The binder covered a patch of strands and loops on an acetyltransferase from Bacteroidota, where hydrophobic side chains lay alongside a histidine, an asparagine and lysines. The binder was an antibody Fv. All structures and binding effects described here were computed, and none was measured.

Target: MKCGANTLITDSDWHLEDARTGKPQPIVIEDNVWLGVNVTVLKGVRIGANSVIGAHSLVVKDIPANVIAAGNPCKVIKAL

Starting Fv: VH: DVQLQESGPSLVKPSQTLSLTCSVTGDSITSDTWSWIRKFPGNRLEYMGYVNFEGGTYYNPSLKSRISITRDTSKNQYYLDLNSVTTEDTATYYCANYLQGYWGQGTLVTVSA VL: DIVLTQSPATLSVTPGNSVSLSCRASQSGLIFVHWYQQKSHESPRLLIKASDDRASGIPSRFSGSGSGTDFTLSINSVETEDFGMYFCQQFLFMPPTFGGGTKLEIK

Backbone model:
Amino acid sequence: MKCGANTLITDSDWHLEDARTGKPQPIVIEDNVWLGVNVTVLKGVRIGANSVIGAHSLVVKDIPANVIAAGNPCKVIKAL
Amino acid sequence: DVQLQESGPSLVKPSQTLSLTCSVTGDSITSDTWSWIRKFPGNRLEYMGYVNFEGGTYYNPSLKSRISITRDTSKNQYYLDLNSVTTEDTATYYCANYLQGYWGQGTLVTVSA
Amino acid sequence: DIVLTQSPATLSVTPGNSVSLSCRASQSGLIFVHWYQQKSHESPRLLIKASDDRASGIPSRFSGSGSGTDFTLSINSVETEDFGMYFCQQFLFMPPTFGGGTKLEIK
Repeated sequence: MKCGANTLITDSDWHLEDARTGKPQPIVIEDNVWLGVNVTVLKGVRIGANSVIGAHSLVVKDIPANVIAAGNPCKVIKAL
Repeated sequence: DVQLQESGPSLVKPSQTLSLTCSVTGDSITSDTWSWIRKFPGNRLEYMGYVNFEGGTYYNPSLKSRISITRDTSKNQYYLDLNSVTTEDTATYYCANYLQGYWGQGTLVTVSA
Repeated sequence: DIVLTQSPATLSVTPGNSVSLSCRASQSGLIFVHWYQQKSHESPRLLIKASDDRASGIPSRFSGSGSGTDFTLSINSVETEDFGMYFCQQFLFMPPTFGGGTKLEIK
């Protein structure tokens, strides 16, 4: 299945209040983040505000705000 | 410092498979995505494809049926196979990390009868 | 695919003078380019990362600018070792694509 731009694919495992067994590992994508085509963000990751993630990236750890990052695994290329 | 070096034959006959090796030093090939790029006579560059840190691949649709990229993590090497070559595949072949801007020295492969 | 058009194709300059090289993207969007120098029979050398960030070890006479669809590499006070080919490359969209190059040669 091809995902469009800004489509998030996640391996998240979180529990609703009624089925709680542990802490959720949410994905947090802050304001004004740009995600390229076919980006995957893993559970528990935060992507900081205004950051740009290139196409075909796998985000395995937090991305700071105000950067350009890309790759598999995703790495910071430049601060904005 | 990361260094990439291509190796393989400089002459390949039409209809054969072009096979190249990239040796990487200064980083593990399991820590990044690694690519093949070629430069044709006349300076046109073409992105060919990658192998990512998990061993997954991407191939430029223009080459999809002919290209295979593989790796050997124990040797810290990755490979290009391009099947069914013609004289139009004559080019300088580079291994590269295009996001970080690391390139090998390039190897000219001539396809000729 | 994103097409990058570089101009001029050839630029003749007397050492000591300054030049600007152009790279234009075929469509708008969030485009960033790497700039490379390539001398005959050598590997591409990264000069500028992501449009304006000079790579480690690159002399300050090289600078990059631009956004949107229009990007510029500037070389202040060209030196004799600067002659060669210059390419731009975009990397946020797949496949990555390259400009056709500008040849910088002695006038």

Residues are numbered sequentially along each chain, with H: and L: marking the heavy and light chains and target residues unprefixed. Each round mutated the best design so far, called the reference, and was compared with it.

Round 1 introduced H:Y58L + L:A50E + L:D53T, and in silico affinity declined sharply. H:Y58 had rested against H56, while L:A50 and L:D53 in CDR-L2 touched K78, the former also through a backbone hydrogen bond. The variant could not be placed reliably, so its contacts were unknown.

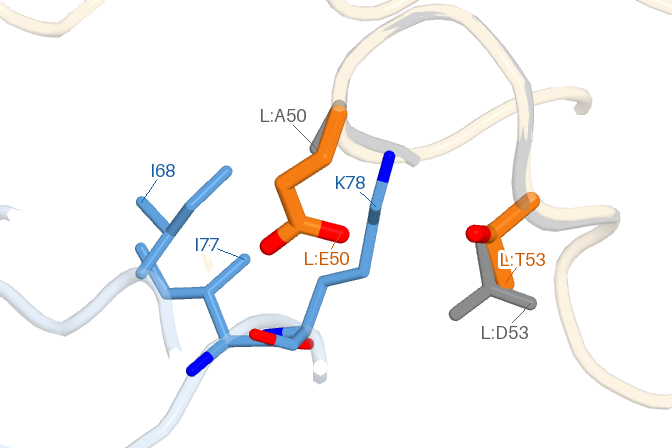
L:A50E and L:D53T laid onto the earlier pose near I68, I77 and K78, with old side chains gray, new ones orange and target residues blue. In every panel, a dashed line is a polar contact in that particular model; the text counts only contacts that most of the models share.

In round 2, the predicted effect of L:F91M + L:L92I was strongly detrimental. In CDR-L3, L:F91 had contacted I77, and L:L92 had touched V52 and hydrogen-bonded to A55, backbone to backbone. No dependable pose emerged despite the conserved hydrophobicity, suggesting that shape mattered here.

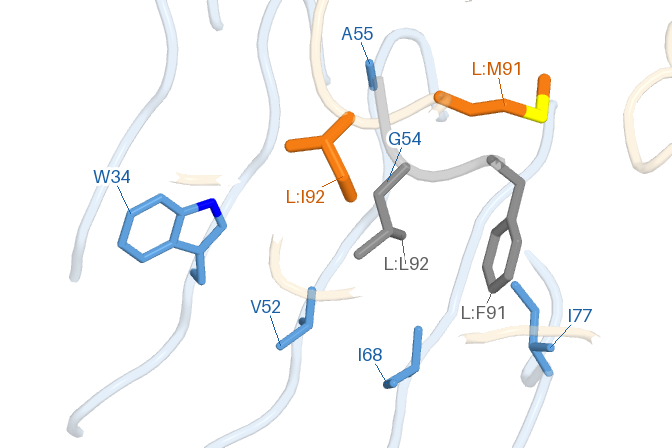
L:F91M and L:L92I with V52, A55, I68 and I77.

The round 3 variant, L:F32Y + L:M94F, showed better predicted binding and became the reference. L:Y32 in CDR-L1 kept the contacts with I68 and L80, while L:F94 retained H56 but gave up A55. An aromatic ring may suit the histidine's flat face, although neither mutation was tested alone.

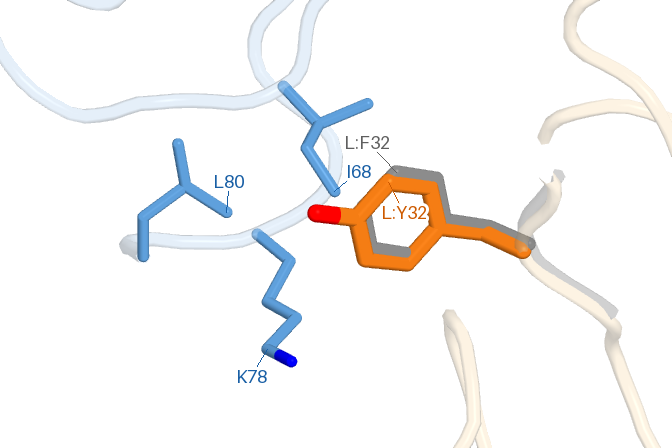
L:F32Y with I68, K78 and L80.

With H:Q100E + L:F91W in round 4, the Fv was predicted to grip the target far less well. H:Q100 in CDR-H3 had only grazed K75, and no trustworthy pose showed whether glutamate could pair with it. Tryptophan may have been too bulky beside I77.

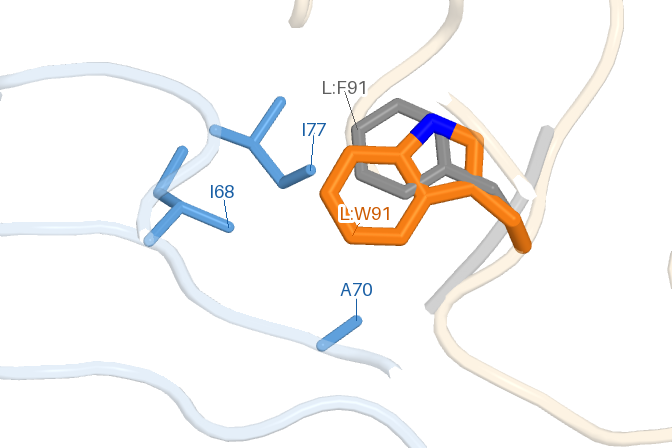
L:F91W with I68, A70 and I77.

Round 5 set H:F53S + L:F91H against the reference, and computed binding was far inferior. In CDR-H2, serine traded the ring's contacts with L58, N72 and P73 for a hydrogen bond to N72. L:H91 scarcely reached I77, and H:S31 lost its backbone bond to K75. New H:T33–N72 backbone bonding and an L:F94–A55 contact apparently could not offset these losses.

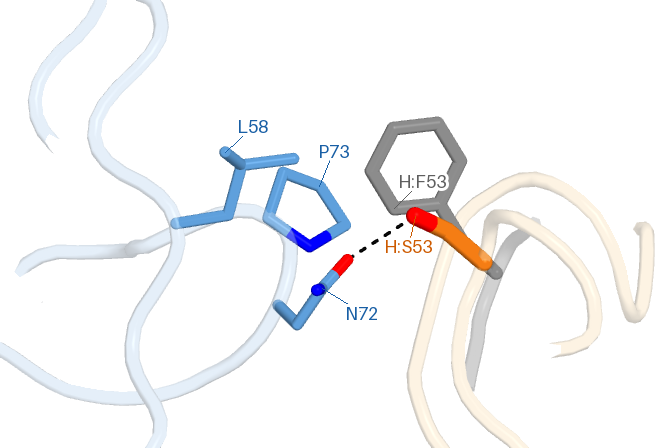
H:F53S with L58, N72 and P73.

In round 6, H:Y50S + L99Y, both on the heavy chain, lowered modelled affinity. The short serine lost the hydrogen bond from H:Y50 to H56, a plausible cost. H:Y99 in CDR-H3 added G71 to leucine's contacts with A70 and I77, while L:L92 shifted from V52 to G54.

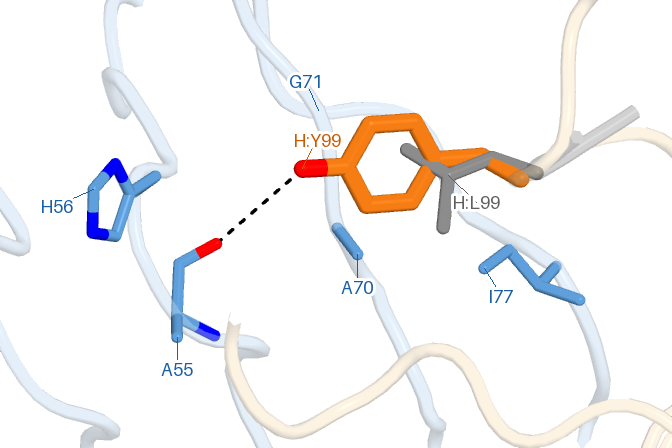
H:L99Y with A70, G71 and I77.

The computed effect of L:D53E + L:F94L in round 7 was very unfavorable. The new residues still touched K78 and H56, respectively, but both H:Y50 and H:Y58 disengaged from H56. Weaker enclosure of this histidine may have outweighed added contacts with K75 and I77.

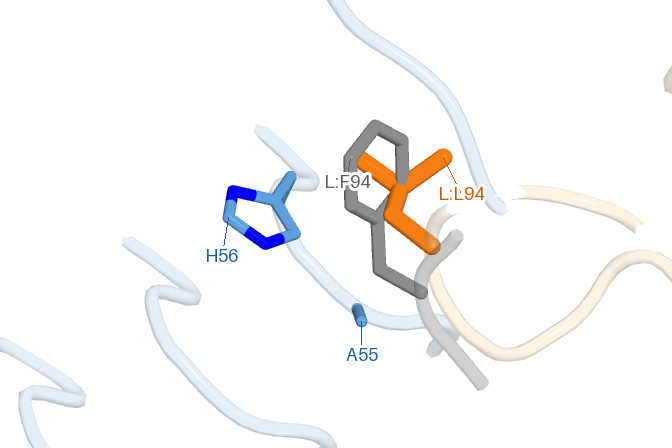
L:F94L with A55 and H56.

The round 8 variant, H:S31D + L:L30M, showed better modelled binding and was carried forward. H:D31 in CDR-H1 kept the backbone bond to K75, L:M30 in CDR-L1 stayed against W34 and V52, and L:L92 gained G54. Added negative charge near the lysine or methionine's flexible fit could have helped, but the two were not separated.

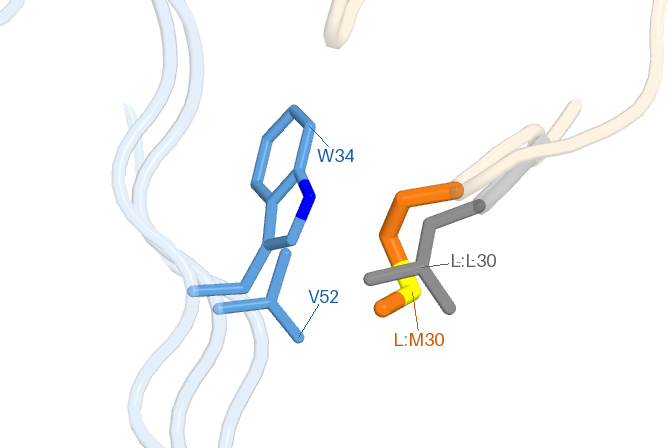
L:L30M with W34 and V52.

With H:L99Y + L:Y32W + L:A50L in round 9, the predicted grip was much weaker, and the pose was uncertain. Side chains that had faced A70 and I77, I68 and L80, and K78, respectively, all grew, possibly crowding the interface.

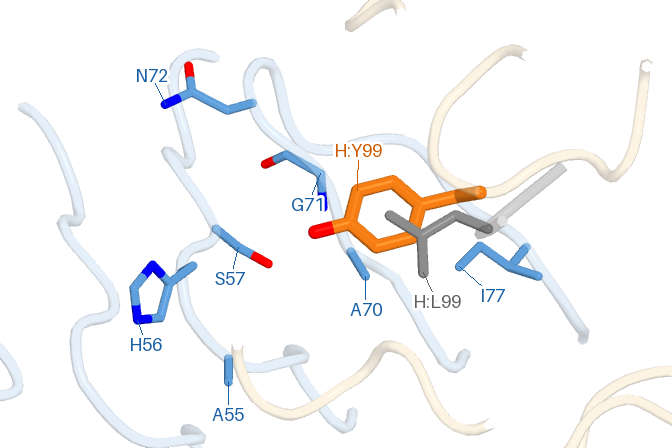
H:L99Y with A70, G71 and I77.

Round 10 tested H:F53Y + L:F94A, and predicted binding was markedly inferior. H:Y53 still met L58, N72 and P73, and L:A94 still touched H56, so the contacts did not explain the drop. Alanine's smaller surface or an added hydroxyl beside nonpolar residues may have contributed.

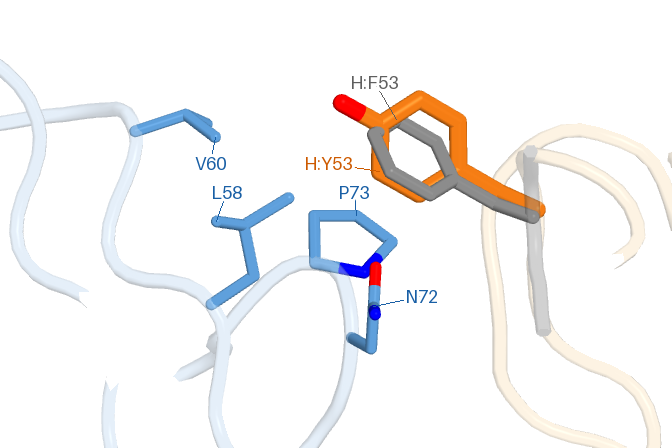
H:F53Y with L58, V60, N72 and P73.

In round 11, H:E54Q + H:Y58T + L:L92D greatly reduced in silico affinity and left no reliable pose. H:E54 had made no persistent contact, but H:Y58T removed a ring from H56. L:L92D put a charge where leucine had met V52, G54 and I68, probably a poor environment for a carboxylate.

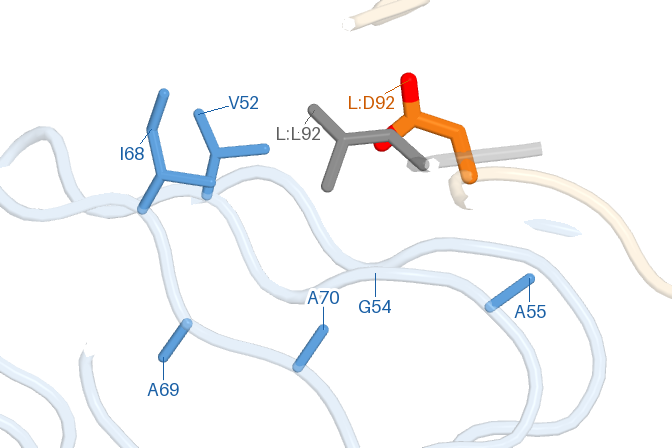
L:L92D with V52, G54, A55 and I68.

The modelled effect of H:N52R + H:F53L + L:D52Y in round 12 was severely detrimental. H:R52 kept contact with N72, but H:L53 no longer reached L58. L:Y52 gave up the salt bridge to K78, and L:A50 lost its backbone bond there. A replacement bridge from L:D53 and an L:K49–I77 contact were apparently insufficient.

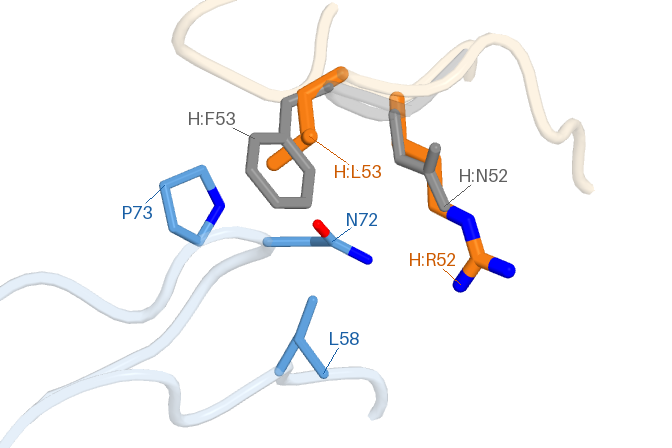
H:N52R and H:F53L with L58, N72 and P73.

The round 13 variant, H:N52H + L:D52W + L:L92Q, showed much poorer predicted binding and no credible pose. It enlarged the residue beside N72, removed the acid paired with K78 and placed an amide against V52 and I68. Any of these could have been responsible.

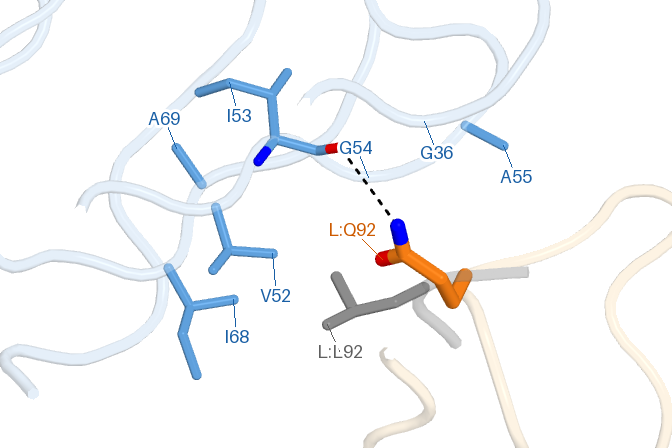
L:L92Q with V52, G54, A55 and I68.

With L:L92Y + L:F94Y in round 14, the Fv was expected to hold the target far more weakly, and its placement was unresolved. Both mutations brought hydroxyl groups into CDR-L3, near V52 and H56 respectively, where room or hydrogen-bonding partners may have been lacking.

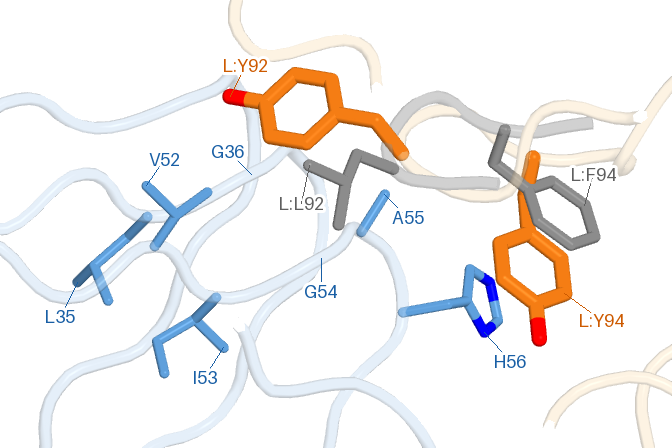
L:L92Y and L:F94Y with V52, G54, A55 and H56.

Round 15 compared H:L99Y + L:F91L with the reference, and computed binding was far inferior, with no dependable pose. Both original residues had contacted I77. Moving the aromatic ring from the light chain to the heavy chain apparently failed to reproduce their fit.

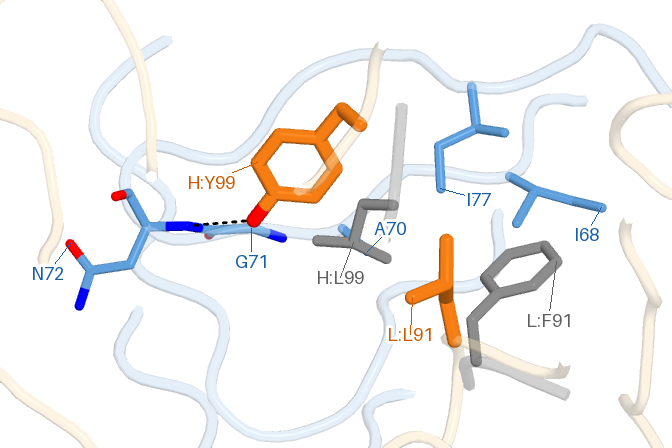
H:L99Y and L:F91L with I68, A70 and I77.

In round 16, H:T33Q + H:N52S + H:Y58W improved in silico affinity, and the variant became the reference. H:Q33 kept the hydrogen bond to the N72 backbone, H:S52 stayed against N72, and H:W58 presented a larger ring to H56. H:F53 gained a backbone-to-backbone bond with N72, and H:D32 added packing against K75. The smaller serine may have let CDR-H2 settle closer, though no mutation could be credited individually.

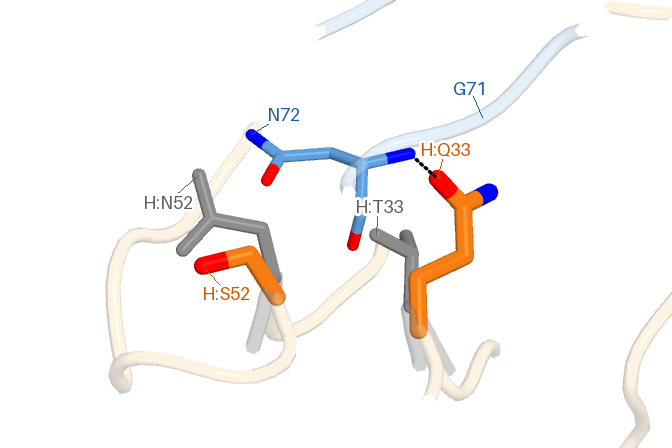
H:T33Q and H:N52S with G71 and N72.

The predicted effect of H:Q33S + H:F53Y + L:L92F in round 17 was detrimental. H:S33 lost the bond to N72 and only brushed N72 and P73, while H:Y53 lost both L58 and its backbone bond to N72. L:F92 kept G54 and the A55 bond, exchanging I68 for G36, V52 and I53. L:F91 picked up I68, but L:F93 left W34. The broader contact of L:F92 seemingly did not repay these losses.

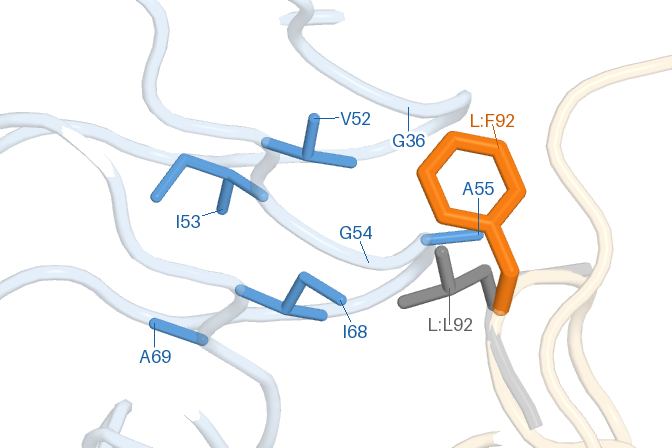
L:L92F with G36, V52, I53, G54 and I68.

The round 16 design was the best overall, with a confidently modelled interface and far better predicted binding than the start. It carried L:F32Y + L:M94F + H:S31D + L:L30M + H:T33Q + H:N52S + H:Y58W.

Final Fv: VH: DVQLQESGPSLVKPSQTLSLTCSVTGDSITDDQWSWIRKFPGNRLEYMGYVSFEGGTWYNPSLKSRISITRDTSKNQYYLDLNSVTTEDTATYYCANYLQGYWGQGTLVTVSA VL: DIVLTQSPATLSVTPGNSVSLSCRASQSGMIYVHWYQQKSHESPRLLIKASDDRASGIPSRFSGSGSGTDFTLSINSVETEDFGMYFCQQFLFFPPTFGGGTKLEIK

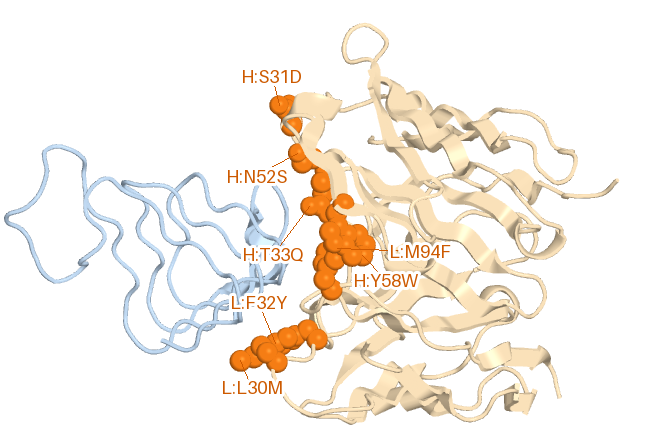
The final complex, with the target pale blue, the binder pale orange and side chains that differ from the start as orange spheres.

Overall, the predictions favored close-fitting hydrophobic side chains on the target's nonpolar surface. These were H:L99 and L:F91 at I77, L:L92 at G54 and I68, L:M30 and L:F93 at W34, L:Y32 at I68 and L80, and H:F53 at L58 and P73. At H56 they favored the aromatic rings of H:W58 and L:F94, and at N72 a hydrogen-bonding H:Q33 beside a small H:S52. For the lysines they favored acids, H:D32 at K75 and L:D52 at K78, supported by backbone bonds from H:D31 and L:A50.

The predictions disfavored every variant that replaced L:F91, L:L92, H:F53, H:L99 or L:D52, as well as those with smaller, nonaromatic residues at H:58 or L:94. Because mutations always came in groups, these cautions apply most firmly to the combinations tested. The favored pattern was to preserve this core and its backbone hydrogen bonds while refining the residues around it.